# Reshaping a nanobody against a Sutterellaceae outer membrane protein chaperone

The target chaperone: MKKNVFTKAILAATAAVAIACTSPAYAAPDAAPKIGVVSLERVLHDSAPAKAATEKLQKEFARRKADIDKQAADFKARADAFQKNAPAMSQNQRLNEQRDLAEAERALNREQRAFREELGQRQNEEIQIVIARANQVIQDLARRENYDLIVQDAVYVSPRVDITDKVLKALK

The starting nanobody: EVQLQASGGGLVQAGGSLRLSCAASRSISSFNFMGWYRQAPGKQRELVASIGRIGITFYPDSVKGRFAISRDNAENTVYLQMNSLKPEDTAVYYCNTEGSSGTEFWGQGTQVTVSS

The predicted pose of the binder on its target:
Amino acid sequence: MKKNVFTKAILAATAAVAIACTSPAYAAPDAAPKIGVVSLERVLHDSAPAKAATEKLQKEFARRKADIDKQAADFKARADAFQKNAPAMSQNQRLNEQRDLAEAERALNREQRAFREELGQRQNEEIQIVIARANQVIQDLARRENYDLIVQDAVYVSPRVDITDKVLKALK
Amino acid sequence: EVQLQASGGGLVQAGGSLRLSCAASRSISSFNFMGWYRQAPGKQRELVASIGRIGITFYPDSVKGRFAISRDNAENTVYLQMNSLKPEDTAVYYCNTEGSSGTEFWGQGTQVTVSS
Repeated sequence: MKKNVFTKAILAATAAVAIACTSPAYAAPDAAPKIGVVSLERVLHDSAPAKAATEKLQKEFARRKADIDKQAADFKARADAFQKNAPAMSQNQRLNEQRDLAEAERALNREQRAFREELGQRQNEEIQIVIARANQVIQDLARRENYDLIVQDAVYVSPRVDITDKVLKALK
Repeated sequence: EVQLQASGGGLVQAGGSLRLSCAASRSISSFNFMGWYRQAPGKQRELVASIGRIGITFYPDSVKGRFAISRDNAENTVYLQMNSLKPEDTAVYYCNTEGSSGTEFWGQGTQVTVSS
């Protein structure tokens, strides 16, 4: 353990200096590292897969949204009718209608919450799918064009290193 | 706990544009749902736009193509760009988020008035 590190370090110090004079560390490439930066936000807004995912979600949820809106409008009309007619109703009629309106409101609130939760879940599932496809495209691009590093979502990006448009084009 | 502050409302002519902002009191990067709702006088509150954690949006048909939701996680802000505004878009607009535990957070509303 200690003998291998220390003994070779002493003998290699003289040889390492000679090797370091000829080593690749001294012969650094004549070009700066090739760095690219990608905006995931732009990929998820502008890419063809992201637009397809958005359209898919529109189709999945549009009818259910419309049905919830109709339920809300029907509830509002019933509540307004009750408010207008309550003075002419018997006490039992008012109590029964108040109970029925409370039940309808709770049912509507449950539907609205379920819609929001399911929509959010599906949005995040589609985000993961688009990110996975983008990562594959970015890795292929990095190999073909010899990028040394590709960074996501930097604090600042100059136009020269921003490869987002190139990634968007590759994402068909 | 998250506090949301909606702003950017005002009076605008039909056909005009407004941009609403919803500033959050803490990081929104982990929030799975950000939404804009509106409530016109005498009507129930309705969703007009939603966005997932960093993208993928939904709009009801009444505003699709005219409204655009976006989020800036670095500024902890959600935006609603409203174009081609109509008098029927007149409402109080609210922003909303749902935390990772399912707890809902709502902002105070901002009034949008579209004159004919």

The site is helical, with hydrophobic target residues such as L44, L57, F115, L119 and I127 among polar ones such as Q58, R116 and Q123. The binder meets it largely through its CDR2 loop. Numbering is sequential along each chain, with no antibody scheme. All structures and outcomes here are computed predictions, unconfirmed by experiment.

## N32→H + F33→S + I56→Q

What do polar replacements in CDR1 and CDR2 do? They are predicted to destabilize the complex greatly. Binder N32 hydrogen-bonds to target N124, F33 rests on target R116, and I56 nestles among target L44, L57 and I127. The candidate has no reliable pose, plausibly because it sacrifices hydrophobic packing.

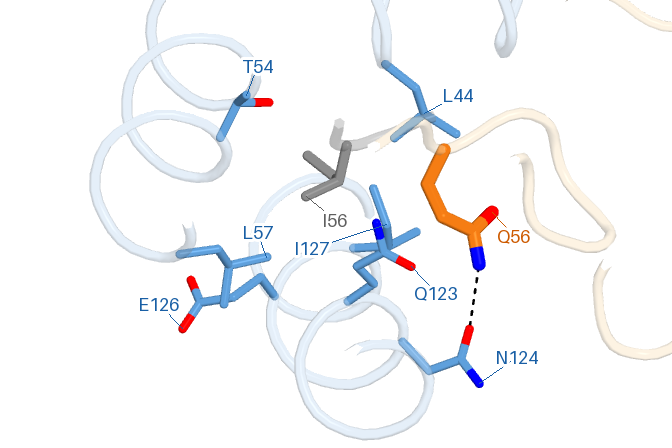
I56→Q near target L44, L57 and I127, with the old side chain gray, the new one orange and target residues blue. The close-ups each come from a single predicted structure, whose polar contacts are dashed; the text counts only contacts that most of the models share.

## G52→T + T57→I

Does CDR2 benefit from more bulk? Here the modelled interface deteriorates. Both positions previously graze the target; now T52 packs against target Q123 and I127, and I57 makes a backbone hydrogen bond with target T54. Losses elsewhere, including binder F33 against target R116, may outweigh these gains.

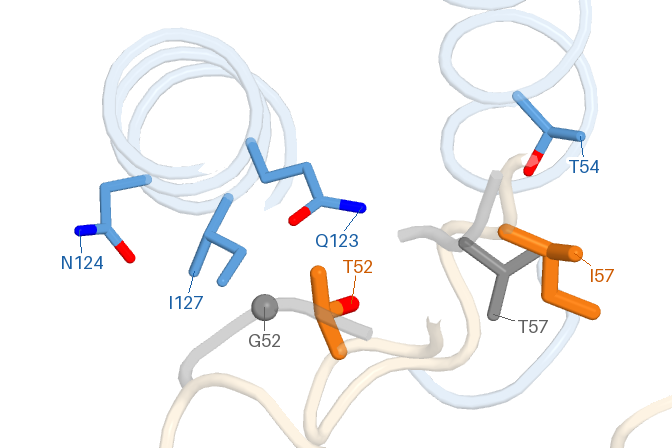
G52→T + T57→I beside target T54, Q123 and I127.

## N32→H + Y59→S

How about histidine in CDR1 with serine in CDR2? Predicted binding is essentially unchanged, so the starting design remains the current lead. As the pose shifts, binder position 32 trades hydrogen bonding with target N124 for G120 and Q123, while position 59 moves its backbone bond from target Q58 to K65. The exchanges appear to balance.

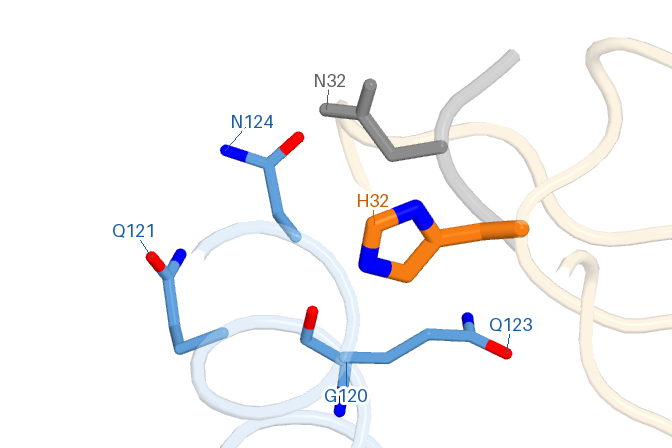
N32→H with target G120, Q123 and N124.

## I54→L + I56→V

Can conservative CDR2 replacements matter? These are predicted to strengthen binding, and the candidate becomes the current lead. In a shifted pose, binder position 54 leaves target L44 to pack against Q123 and I127, adding backbone hydrogen bonds with target T54 and Q123. The smaller V56 lies against target T54, L57 and Q58. Reshaping these side chains while keeping them hydrophobic probably seats the loop better.

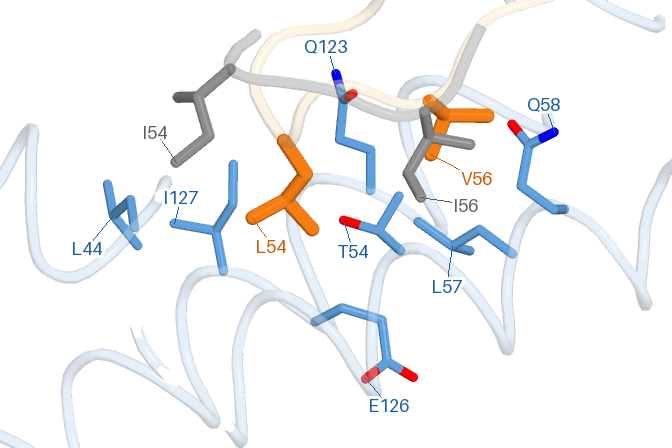
I54→L + I56→V among target T54, L57, Q123 and I127, with the old binder overlaid on the new pose.

## T57→N + F58→M

What if CDR2 takes an amide and a flexible methionine? The candidate is expected to be a weaker binder. Binder position 57 loses its backbone hydrogen bond with target Q58. Whereas F58 touches target K65, F115 and L119, methionine retains only K65, suggesting that the ring covers this patch better.

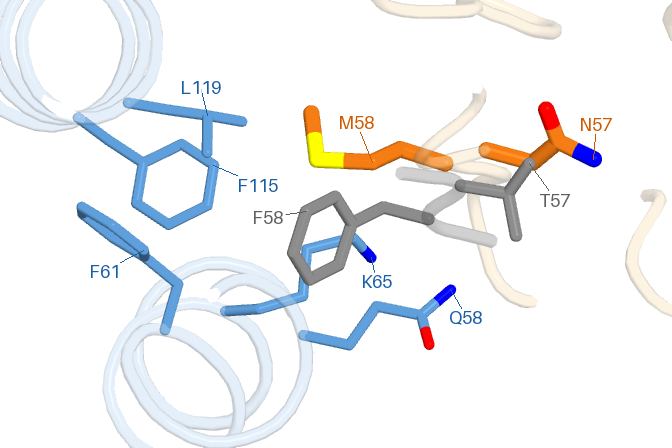
T57→N + F58→M near target Q58, K65, F115 and L119.

## R53→Y + V56→A + F58→P

How does CDR2 respond to tyrosine, alanine and proline? The combination is computed to be highly unfavorable, and its placement is uncertain. In the current lead, R53 packs against target I127, V56 against target L57, and F58 against target F115. Alanine and proline offer less packing surface, and proline may also distort the backbone.

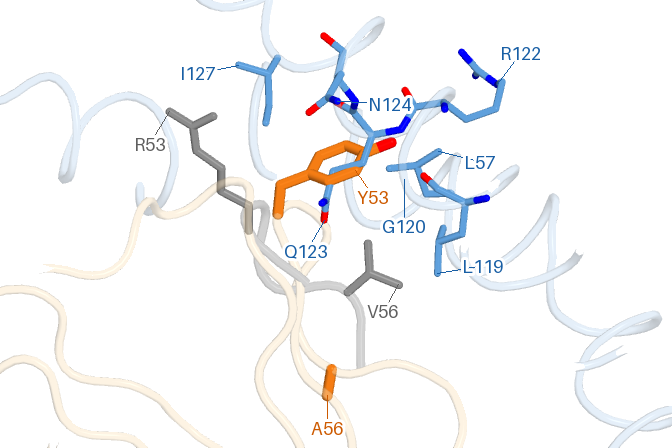
R53→Y + V56→A overlaid on the earlier pose, near target L57, Q123 and I127.

## N32→Y + R53→W

What follows from large aromatics in CDR1 and CDR2? Binding is predicted to weaken sharply. Binder N32 and R53 both make backbone hydrogen bonds with target Q123. The rings might crowd that arrangement, though no dependable pose is available to show it.

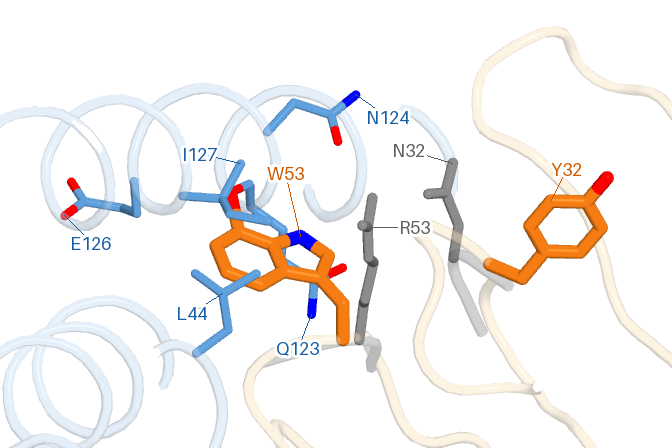
N32→Y + R53→W beside target L44, Q123 and I127.

## F33→W + L54→E + F58→S

How does a larger CDR1 ring fare with a more polar CDR2? The modelled interface deteriorates severely, leaving no trustworthy pose. Binder F33 had covered target R116, L119 and G120. Placing a charge where L54 meets target I127, and removing the ring that meets target F115, probably undermines hydrophobic packing.

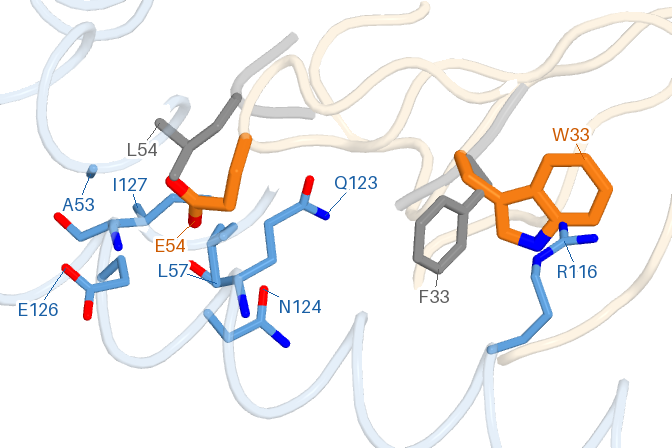
F33→W + L54→E superimposed on the earlier pose, with target R116, Q123 and I127.

## M34→A + S100→R

Do CDR1 and CDR3 positions without steady target contacts count? This pair is predicted to stabilize the complex and is carried forward. Neither new residue touches the target consistently, although binder S29 gains packing against target E41. The contacts do not readily explain the result; an indirect effect on loop shape is possible.

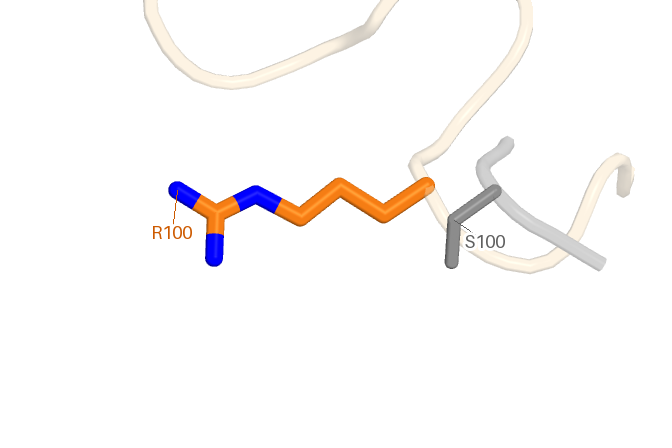
S100→R, with no target residue near enough to draw.

## R53→Y + F58→N

What if CDR2 gains a ring at one position and gives one up at another? The exchange is computed to be unfavorable. Binder Y53 packs against target L44, Q123 and I127, but lacks the salt bridge R53 now makes with target E41. N58 keeps target K65 and F115 while losing F61 and L119. Either loss could contribute.

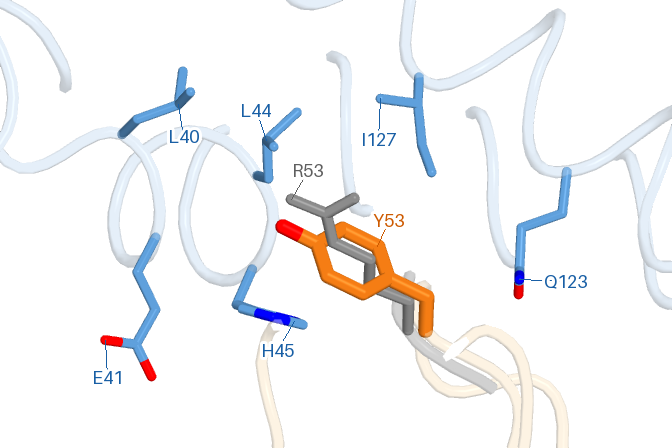
R53→Y among target E41, L44, Q123 and I127.

## F33→W + L54→F + T57→I

Does more hydrophobic bulk suit the site? This candidate is expected to be a much weaker binder and cannot be placed reliably. Binder L54 already fits against target L44, Q123 and I127, and F33 against target R116, L119 and G120. Larger side chains may overfill those spaces.

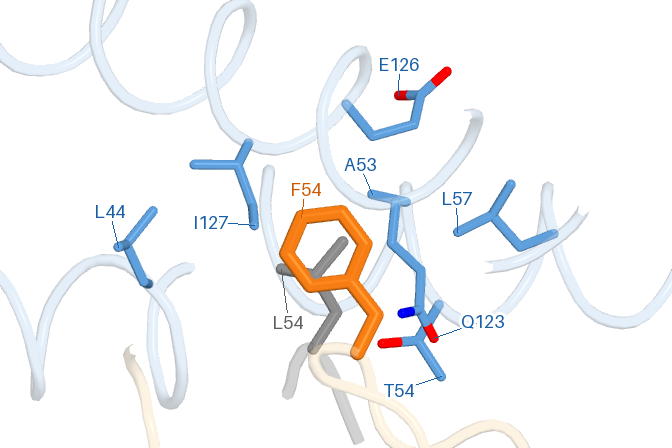
L54→F beside target L44, Q123 and I127.

## R53→F + L54→P + F58→W

What happens with new aromatics and a proline in CDR2? They are predicted to destabilize the complex substantially. The pose shifts, and binder W58 extends its contacts to target L57 and Q58. However, F53 forfeits the salt bridge with target E41, and P54 lacks the backbone bonds with target T54 and Q123. Broader packing apparently cannot compensate.

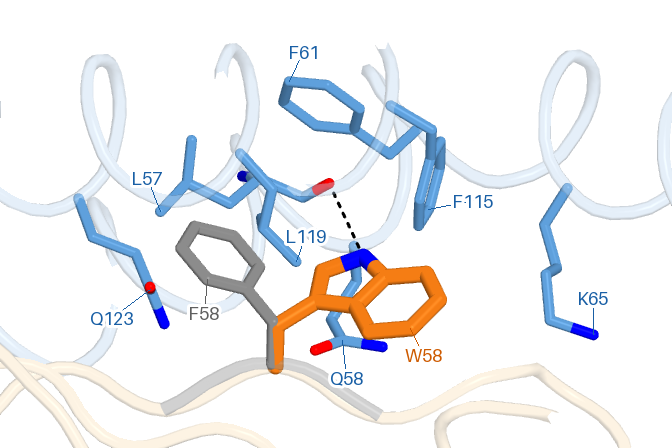
F58→W near target L57, F61 and F115, with the old binder overlaid on the new pose.

## L54→Q + E98→R

How about a CDR2 amide with a CDR3 charge reversal? Predicted binding weakens greatly, with no credible pose. Binder E98 forms a salt bridge with target R116 in the current lead, so arginine may bring repulsion. Glutamine also seems less suited than leucine to target L44 and I127.

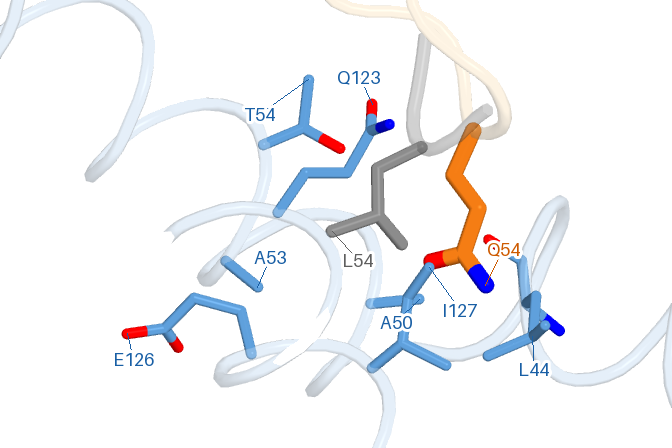
L54→Q overlaid on the earlier pose, near target L44, Q123 and I127.

## G52→P + G55→A

What does stiffening CDR2 at its glycines do? The modelled interface deteriorates markedly. Where the glycines hardly make contact, P52 meets target Q123 and I127, and A55 meets target L44. Yet the pose shifts, costing binder N32 its backbone bond with target Q123 and F33 its packing against target L119. The loop may need backbone angles these replacements resist.

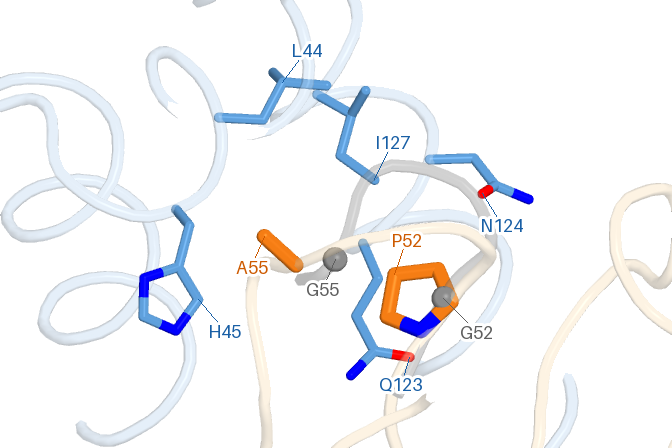
G52→P + G55→A near target L44, Q123 and I127, with the old binder superimposed on the new pose.

## F33→T + V56→T + Y59→N

How do small polar residues fare across CDR1 and CDR2? They are computed to be strongly unfavorable, and the pose is unresolved. Binder Y59 only brushes the target, so likelier causes are losing the F33 ring over target R116 and L119, or adding a hydroxyl where V56 meets target L57.

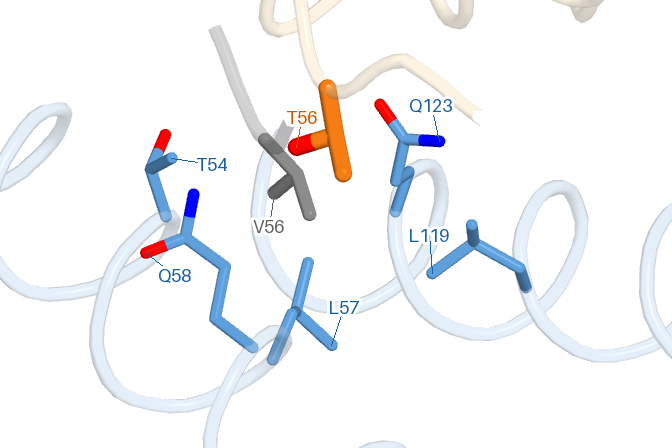
V56→T beside target T54, L57 and Q58.

## F33→L + R53→S + V56→L

What about leucines at packing positions, with serine for the CDR2 arginine? A far weaker binder is expected. In a shifted pose, binder L33 keeps target R116 but loses L119, and S53 loses the salt bridge with target E41. L56 adds contact with target Q123, apparently too little to offset the losses.

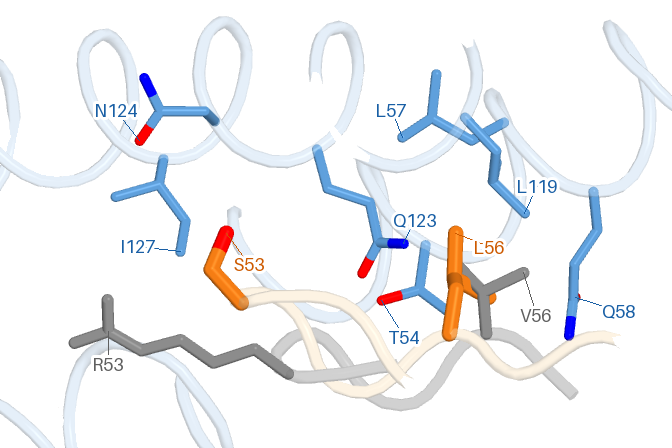
R53→S + V56→L with target L57, Q123 and I127.

## G52→T + T57→I + G99→R

What does an earlier CDR2 pair do in the current lead, joined by a CDR3 arginine? The modelled interface improves, and all three replacements are kept. Where glycine only grazed target Q123, T52 hydrogen-bonds to it and packs against target L119. I57 preserves the backbone bond with target Q58. R99 has no steady contact, but binder R100 now reaches target N124. The pair's different outcome could reflect the changed background, R99, or both.

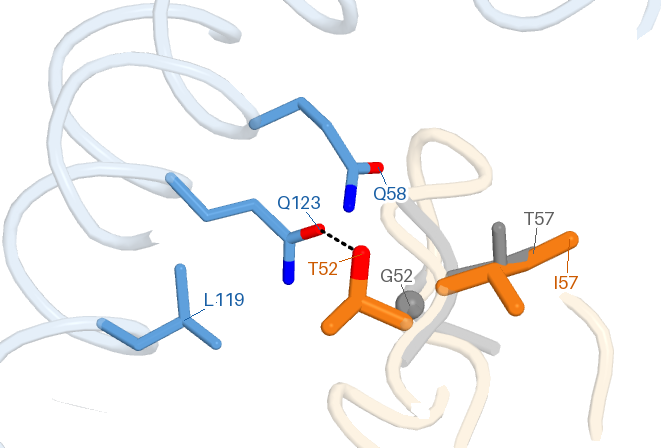
G52→T + T57→I beside target Q58, L119 and Q123.

## What this target wants

The best design combines M34→A + G52→T + I54→L + I56→V + T57→I + G99→R + S100→R. Its interface is confidently modelled, and it is predicted to bind far more strongly than the starting nanobody.

Its sequence: EVQLQASGGGLVQAGGSLRLSCAASRSISSFNFAGWYRQAPGKQRELVASITRLGVIFYPDSVKGRFAISRDNAENTVYLQMNSLKPEDTAVYYCNTERRSGTEFWGQGTQVTVSS

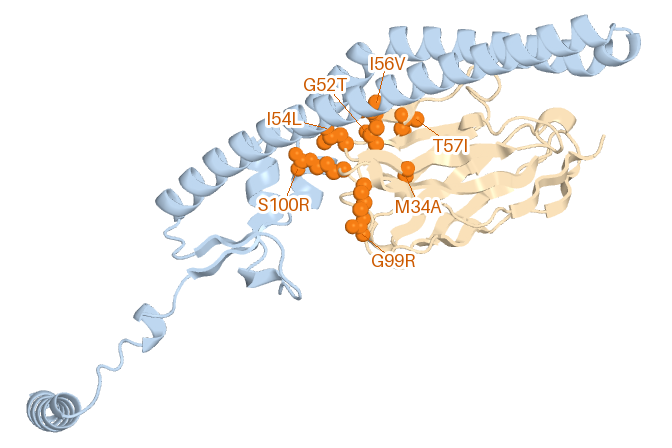
The final complex, with the target pale blue, the binder pale orange and changed side chains as orange spheres.

The predictions favor moderately sized aliphatic residues in CDR2: leucine at binder position 54 against target L44 and I127, and valine at 56 against target L57. Phenylalanines suit binder positions 33 and 58, facing target R116 and the F61/F115 patch respectively. Hydrogen bonds converge on target Q123, including one from binder T52.

Around this core, the predictions favor complementary charges: binder R53 with target E41, binder E98 and E104 with target R116, and framework K43 and E46 with target D80 and K76.

They disfavor candidates with CDR2 prolines, polar residues at the hydrophobic positions, larger rings at 33, 53, 54 or 58, or a positive charge at 98. Since every candidate combines replacements, these preferences for individual positions remain inferences.